The target is a DUF302 domain-containing protein from Parvularcula.

Target sequence: MGASLMKYVIMGLSLAVVASCNGGHSDADTAAAAESQMVRKSVIQDRFPVTESQYDFSGTMAALFEALDRRDLTVFAVIDHQAGAQSVDMELGANSLVIFGNPALGTPLLQSEPLVGAELPLKALVYEHNGKVNLALSGAPFLQRAYLLGEDEAIIKQIDETMRSIASEATGDQ

Starting minibinder sequence: MPKVSPTIKFLMDVLREAIKKSKDPELIKAAKKLLKKLIKKVENGDADYVIKNEKDAKVFIKALRVVKQ

Predicted starting complex, target first:
Amino acid sequence: MGASLMKYVIMGLSLAVVASCNGGHSDADTAAAAESQMVRKSVIQDRFPVTESQYDFSGTMAALFEALDRRDLTVFAVIDHQAGAQSVDMELGANSLVIFGNPALGTPLLQSEPLVGAELPLKALVYEHNGKVNLALSGAPFLQRAYLLGEDEAIIKQIDETMRSIASEATGDQ
Amino acid sequence: MPKVSPTIKFLMDVLREAIKKSKDPELIKAAKKLLKKLIKKVENGDADYVIKNEKDAKVFIKALRVVKQ
């Protein structure tokens, strides 16, 4: 559990606090906020599994591109969120999105569920946070659950294995 | 004036090194063209979309292969 409670929506159920306002919040509000935050963390971690890199930022980027190239995965775009922030005089640590894919991987999913096109192409995010470099990749188990791709088990397994191997190679994590 | 992120620096460094190291005139030509695009994006403050298409991505990946050798 380790994360702090969200301060926006607070609902509590198990605590013995009466319904009077407590700075605008009750124990029911506090419990609901904690539950909501736990659900959000689970969804985020499943959607884009994060691996800490053993390399610096440029090393992680290079290893990521090499891992994609080794698998004949096409890079469609690179978006530099830090450069975007700098263009409006705002501060951001290094944060770059690599959009990549292969029609052979994506087309079967799109044939099963066109809405998955909102999640494709696959994505890698390389970012700095608290002095550490991280790699986040599209999560195949999340896609399967969120878009009801149960009949696509073989392609989901292939994507999952591919993403895990990319994560290992790009971060030096074994 | 222009801001250079770690990502843009990485991309430019790879392209510059490939231009120096490559023996392939077509790659040198393409890498110079891509480098010029990146420099122009930084100068124009339009640097967040640093690679916009598959063609430019392939040029960068070929450059990265050269640098790795």
């Amino acid at each position: 559990m380790g994360a702090s409670l969200m301060k926006y929506v607070i609902m509590g159920l198990s605590l013995a606090v009466v319904a009077s306002c407590n700075g605008g919040h009750s124990d029911a509000d506090t419990a609901a906020a904690a539950e909501s935050q736990m659900v959000r963390k689970s969804v985020i971690q499943d959607r884009f599994p994060v691996t800490e890199s053993q390399y610096d930022f440029s090393g992680t980027m290079a290893a990521l591109f090499e891992a994609l190239d080794r698998r004949d995965l096409t890079v469609f775009a690179v978006i530099d969120h830090q450069a975007g922030a700098q263009s409006v005089d705002m501060e951001l640590g290094a944060n770059s999105l690599v959009i990549f894919g292969n029609p052979a991987l994506g087309t079967p999913l799109l044939q099963s569920e066109p809405l998955v096109g909102a999640e494709l192409p696959l994505k890698a995010l390389v970012y700095e946070h608290n002095g550490k470099v991280n790699l986040a990749l599209s999560g195949a188990p999340f896609l399967q659950r969120a878009y009801l791709l149960g009949e696509d088990e073989a392609i989901i397994k292939q994507i999952d294995e591919t993403m895990r191997s990319i994560a290992s190679e790009a971060t030096g994590d074994q | 004036m222009p801001k250079v992120s770690p990502t843009i620096k990485f991309l430019m460094d790879v392209l510059r090194e490939a231009i120096k190291k490559s023996k392939d005139p077509e790659l040198i030509k393409a890498a110079k063209k891509l480098l010029k695009k990146l420099i122009k994006k930084v100068e124009n403050g339009d640097a967040d979309y640093v690679i916009k298409n598959e063609k430019d991505a392939k040029v960068f990946i070929k450059a990265l292969r050269v640098v790795k050798q």

All structures and binding outcomes described here are computed predictions, not measurements.

The first design changes the binder's K to P at position 3, T to F at 7 and E to Y at 54. Originally, K3 grazes target Q86, T7 rests against target D80 and hydrogen-bonds to S96, and E54 meets target T74. The variant is predicted to lose a great deal of affinity. It cannot be placed reliably on the target, so no contacts explain the loss. The starting sequence remains the incumbent, the best so far and the basis for the next design.

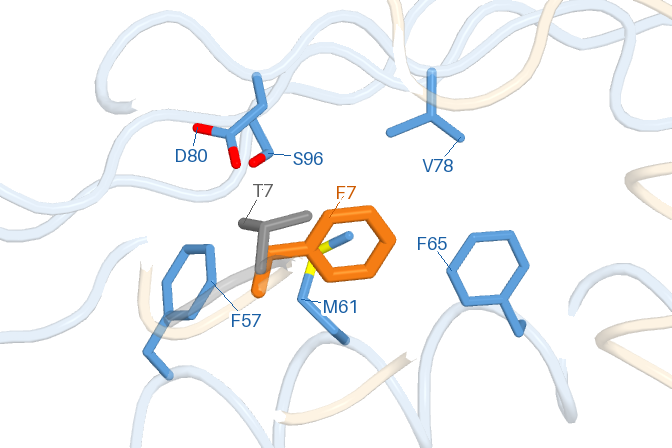
T to F at position 7, with the old side chain gray, the new one orange, and target F57, M61, F65, V78, D80 and S96 blue. Dashes in these pictures mark polar contacts in a single prediction; the text goes by what most predictions agree on, which may be fewer bonds.

Next comes P to N at position 6, in the binder's first helix, where proline touches target F57. Of the two, the better predicted binder is the variant, which becomes the incumbent. N6 keeps that contact, reaches target A94 and hydrogen-bonds to Q82 through both backbone and side chain. Proline has neither a backbone NH nor a polar side chain, so these bonds plausibly explain the gain.

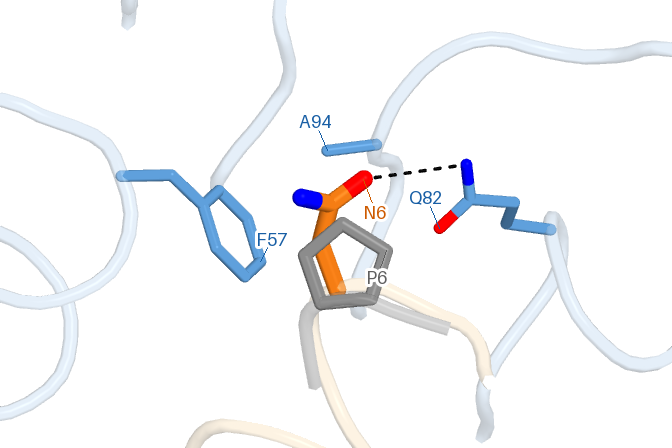
P to N at position 6, beside target F57, Q82 and A94.

The following design combines I to A at position 8, D to G at 48 and E to D at 54. Binder I8 and D48 only skim the target around D80, while E54 leans on target T74. The substitutions make for an essentially unchanged binder in the prediction and are dropped. G48 makes a backbone hydrogen bond with target D80, while the shorter D54 loosens its hold on T74, so small effects may cancel.

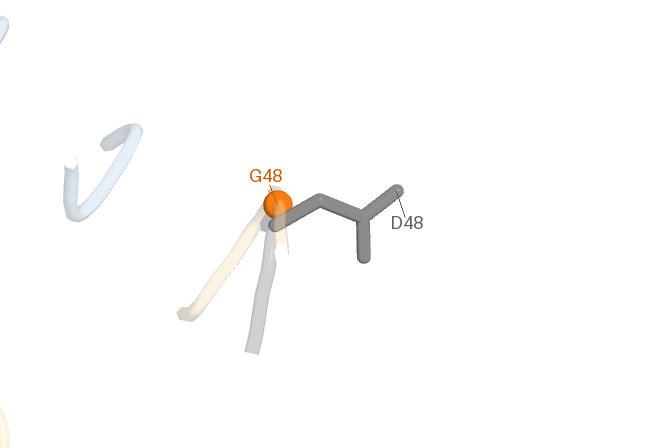
D to G at position 48, with no target residue near enough to draw.

Two binder loop residues change next: D to Y at position 48 and K to E at 52. D48 lies loosely along target V78 to D80, and K52 brushes target F76. Computationally, the variant binds favorably compared with the incumbent and replaces it. Y48 lies against target I79, D80, H81 and G84, hydrogen-bonding to H81 and pairing backbones with D80. E52 stays peripheral, so the broad tyrosine ring is the likelier contributor, though neither substitution is tested alone.

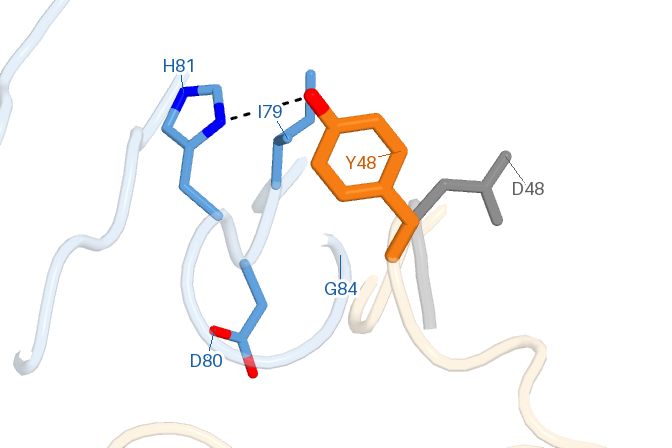
D to Y at position 48, with target I79, D80, H81 and G84.

Another design makes N to D at position 6, V to P at 50 and R to K at 65. Binder N6 bonds to target Q82, V50 pairs backbones with target V78, and R65 forms a salt bridge with target D69. With these substitutions, predicted binding is left essentially unchanged, and the incumbent stays. D6 and K65 preserve the old interactions. P50, lacking an NH, gives up the backbone bond, perhaps offset by a regained hydrogen bond from binder T7 to target S96.

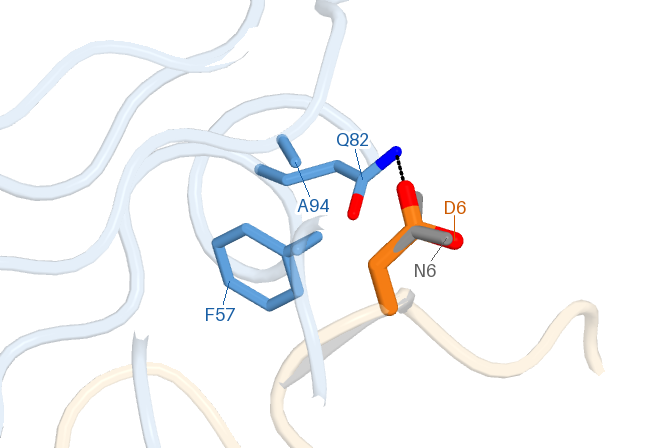
N to D at position 6, near target F57, Q82 and A94.

T to F at position 7 now appears with Y to M at 48 and L to M at 64. In the incumbent, T7 touches target D80 and S96, Y48 covers target I79 to H81 and G84, and L64 meets target A62 and F65. The variant is expected to keep the incumbent's affinity and is not adopted. F7 finds hydrophobic target residues F57, M61 and V78, but binder F10 loses target M61 and F65, and M48 loses H81. The two phenylalanines may compete for one patch. F7 is tolerated here, so it need not have caused the first design's loss.

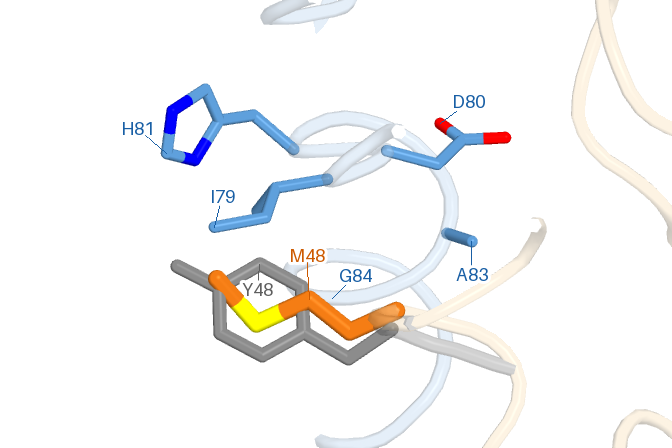
Y to M at position 48, among target I79, D80, H81, A83 and G84.

N to D at position 6 and V to P at 50 return, joined by Y to Q at 49. Beforehand, binder N6 bonds to target Q82, V50 to target V78, and Y49 rests on target I79. Between incumbent and variant, the prediction prefers the variant, and all three substitutions carry forward. D6 keeps its bonds despite the like charge of nearby target E128, binder T7 bonds to target S96, and binder I51 gains target A77. Q49 itself hardly contacts the target. The earlier design with D6 and P50 had Y49 and K65, which points toward Q49 helping in this setting, possibly by letting the loop settle.

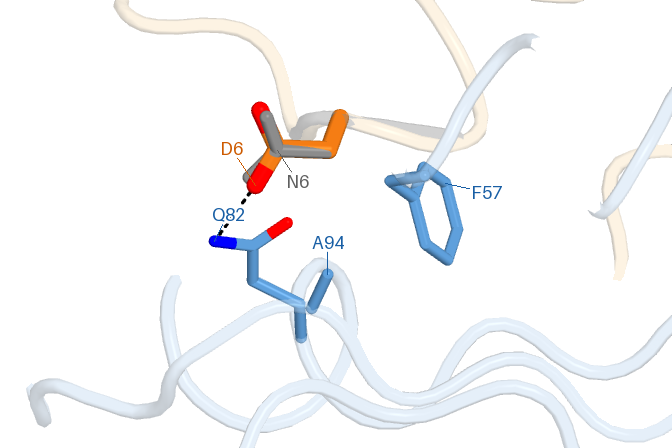
N to D at position 6, shown with target F57, Q82 and A94.

In the binder's third helix, A to L at position 57 replaces a methyl group that sits against target V75. This makes for a worse predicted binder, and alanine stays. L57 adds target F76, but binder I51 loses its contacts with target A77 and V78, including a backbone bond. The larger side chain probably props the loop away from the target strand.

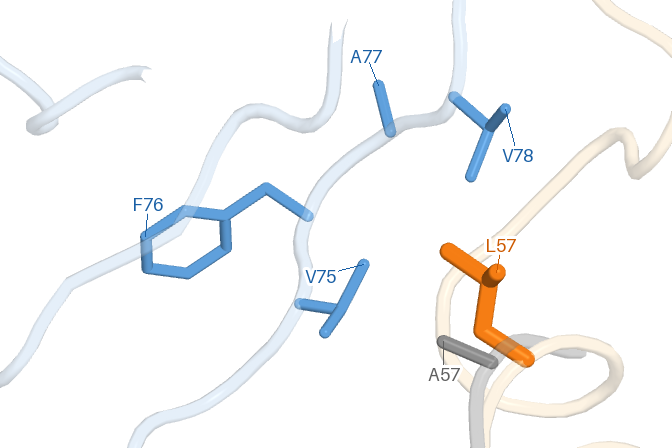
A to L at position 57, facing target V75, F76, A77 and V78.

The next design carries V to I at position 4 and I to V at 61. Binder V4 grazes target Q86, while I61 contacts target F65, D69 and V75. In the computation it binds comparably to the incumbent, which is retained. I4 remains marginal and V61 keeps only D69, suggesting that the other contacts of I61 are dispensable.

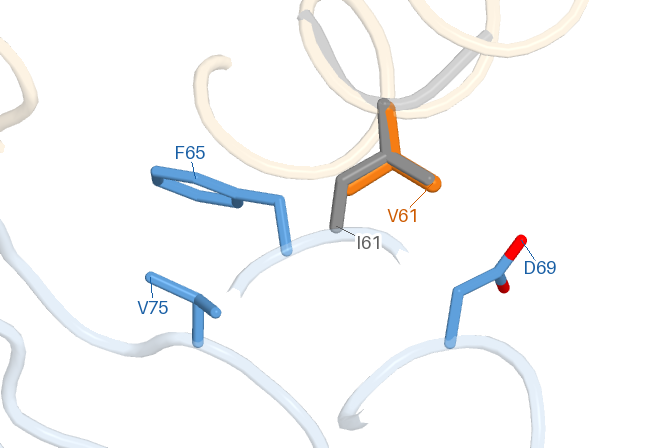
I to V at position 61, with target F65, D69 and V75.

I to W at position 51 alters a binder loop residue that lies on target A77 and V78 and bonds to the V78 backbone. When it is introduced, modelled binding is greatly weakened, so isoleucine stays. W51 reaches target F65, but the V78 bond disappears, as does the backbone bond from binder N53 to target F76. The bulky indole may fit poorly between loop and strand.

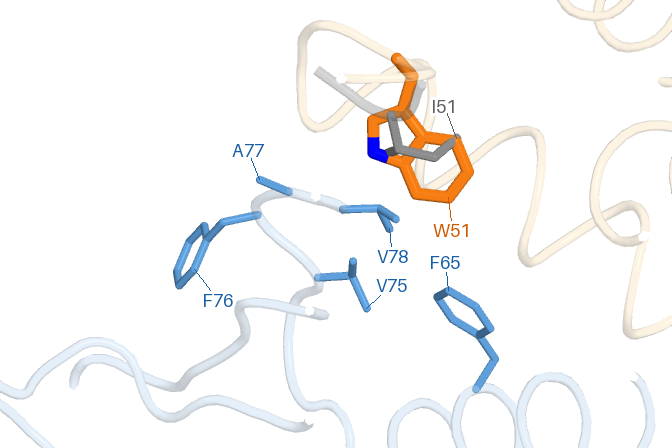
I to W at position 51, beside target F65 and V75 through V78.

F to N at position 10 changes a ring in the binder's first helix that spans target S58, M61, A62 and F65. The variant is predicted to lose affinity and is set aside. N10 retains only S58. A short polar amide presumably cannot cover this largely hydrophobic face of the target helix.

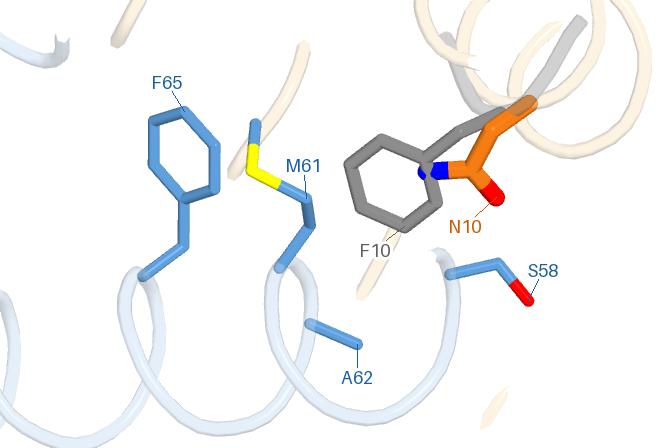
F to N at position 10, against target S58, M61, A62 and F65.

Y to K at position 48 is then paired with I to Y at 61. Binder Y48 covers target I79 to H81 and G84, and I61 meets target F65, D69 and V75. Of the two designs, the better predicted binder is the incumbent. K48 keeps the backbone bond and G84 but sheds the ring's other contacts, whereas Y61 keeps its neighbors and adds a hydrogen bond to the backbone of target L73. Position 48 looks the likelier cause, though the pairing leaves this open.

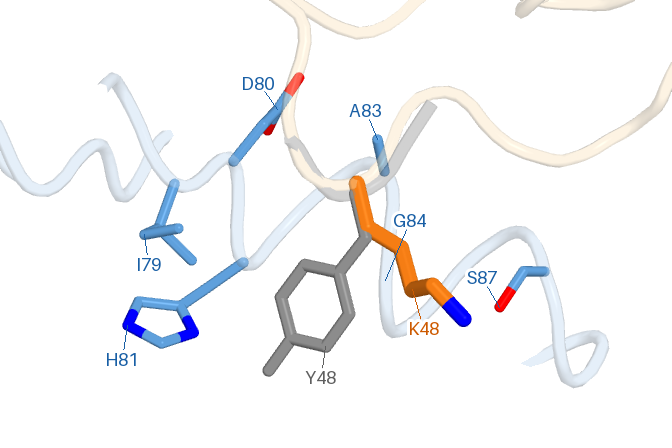
Y to K at position 48, with target I79, D80, H81, A83, G84 and S87.

K to D at position 3 reverses the charge of a binder residue that now forms a salt bridge with target E91. The substitution makes for an unchanged binder in the model and is not kept. D3 loses the bridge and merely brushes target Q86. An ion pair so near the chain's end is probably mobile and worth little.

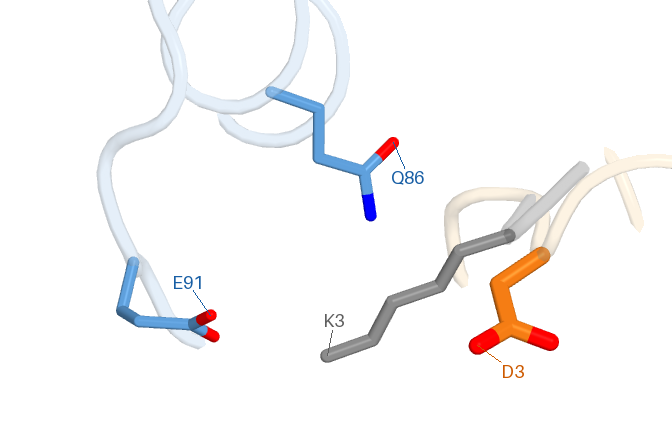
K to D at position 3, near target Q86 and E91.

Another design joins Y to F at position 48 with A to V at 57. Binder Y48 hydrogen-bonds to target H81, and A57 touches target V75. Computationally, it binds unfavorably compared with the incumbent, which stays. F48 loses the H81 bond and target G84, and binder I51 again loses target A77 and V78. The resemblance to L57 suggests crowding at 57, although the missing hydroxyl may contribute.

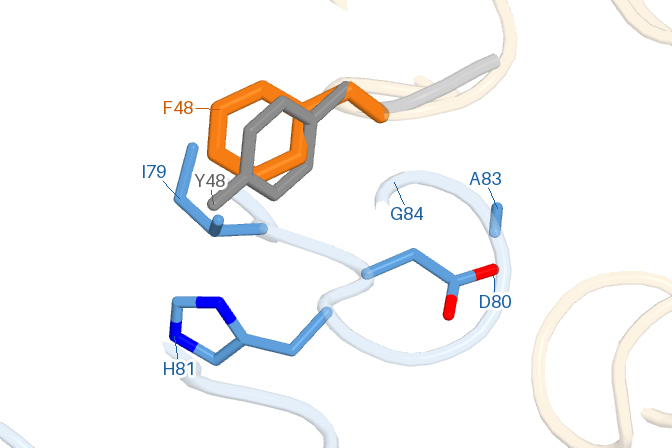
Y to F at position 48, alongside target I79, D80, H81, A83 and G84.

I to F at position 51 comes with E to M at 54. Binder I51 contacts target A77 and V78, and E54 target T74 and F76. With both introduced, predicted binding is left essentially unchanged, and the incumbent stands. F51 still touches V78 and M54 touches F76, yet the same backbone bonds vanish as with W51. Those bonds alone therefore cannot explain tryptophan's large penalty. The smaller ring may fit more easily, or M54 may compensate.

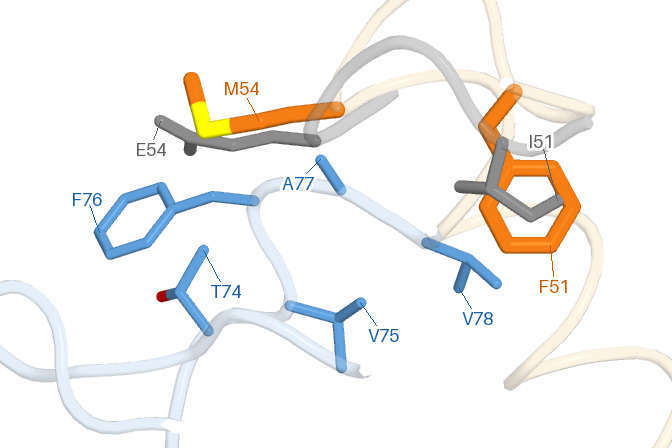
E to M at position 54 and I to F at 51, along target T74 through V78.

The best design overall is the last incumbent, predicted to bind far better than the start, with a confidently modelled interface. It carries P to D at position 6, D to Y at 48, Y to Q at 49, V to P at 50 and K to E at 52.

Final sequence: MPKVSDTIKFLMDVLREAIKKSKDPELIKAAKKLLKKLIKKVENGDAYQPIENEKDAKVFIKALRVVKQ

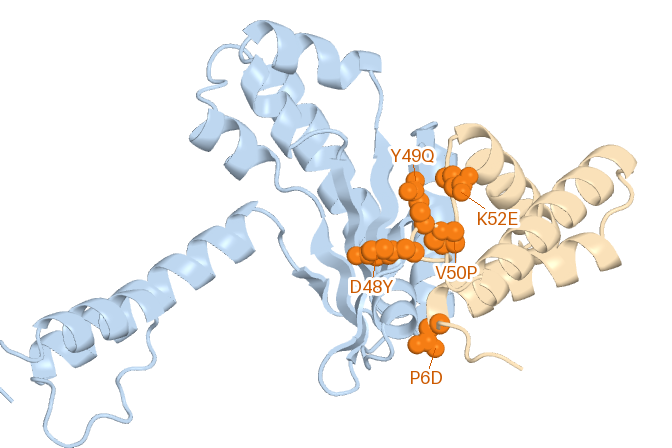
The final complex, with the target pale blue, the binder pale orange and side chains that differ from the start as orange spheres.

For this target, the predictions favor a binder that lays a loop along the target strand from F76 to D80 and covers the helix face around target F65. The binder's first helix does best with a small hydrogen-bonding residue, N or D, at 6 for target Q82, and a hydrophobic ring at 10. In the loop, they favor tyrosine at 48 against target H81, with methionine tolerated in one combination, Q49 together with P50, and isoleucine at 51. The third helix needs a small residue at 57, while F60, I61 and L64 supply hydrophobic contact and a positive residue at 65 pairs with target D69. The changes to avoid are added bulk at 57, tryptophan at 51, a short polar residue at 10 and, less certainly, lysine at 48.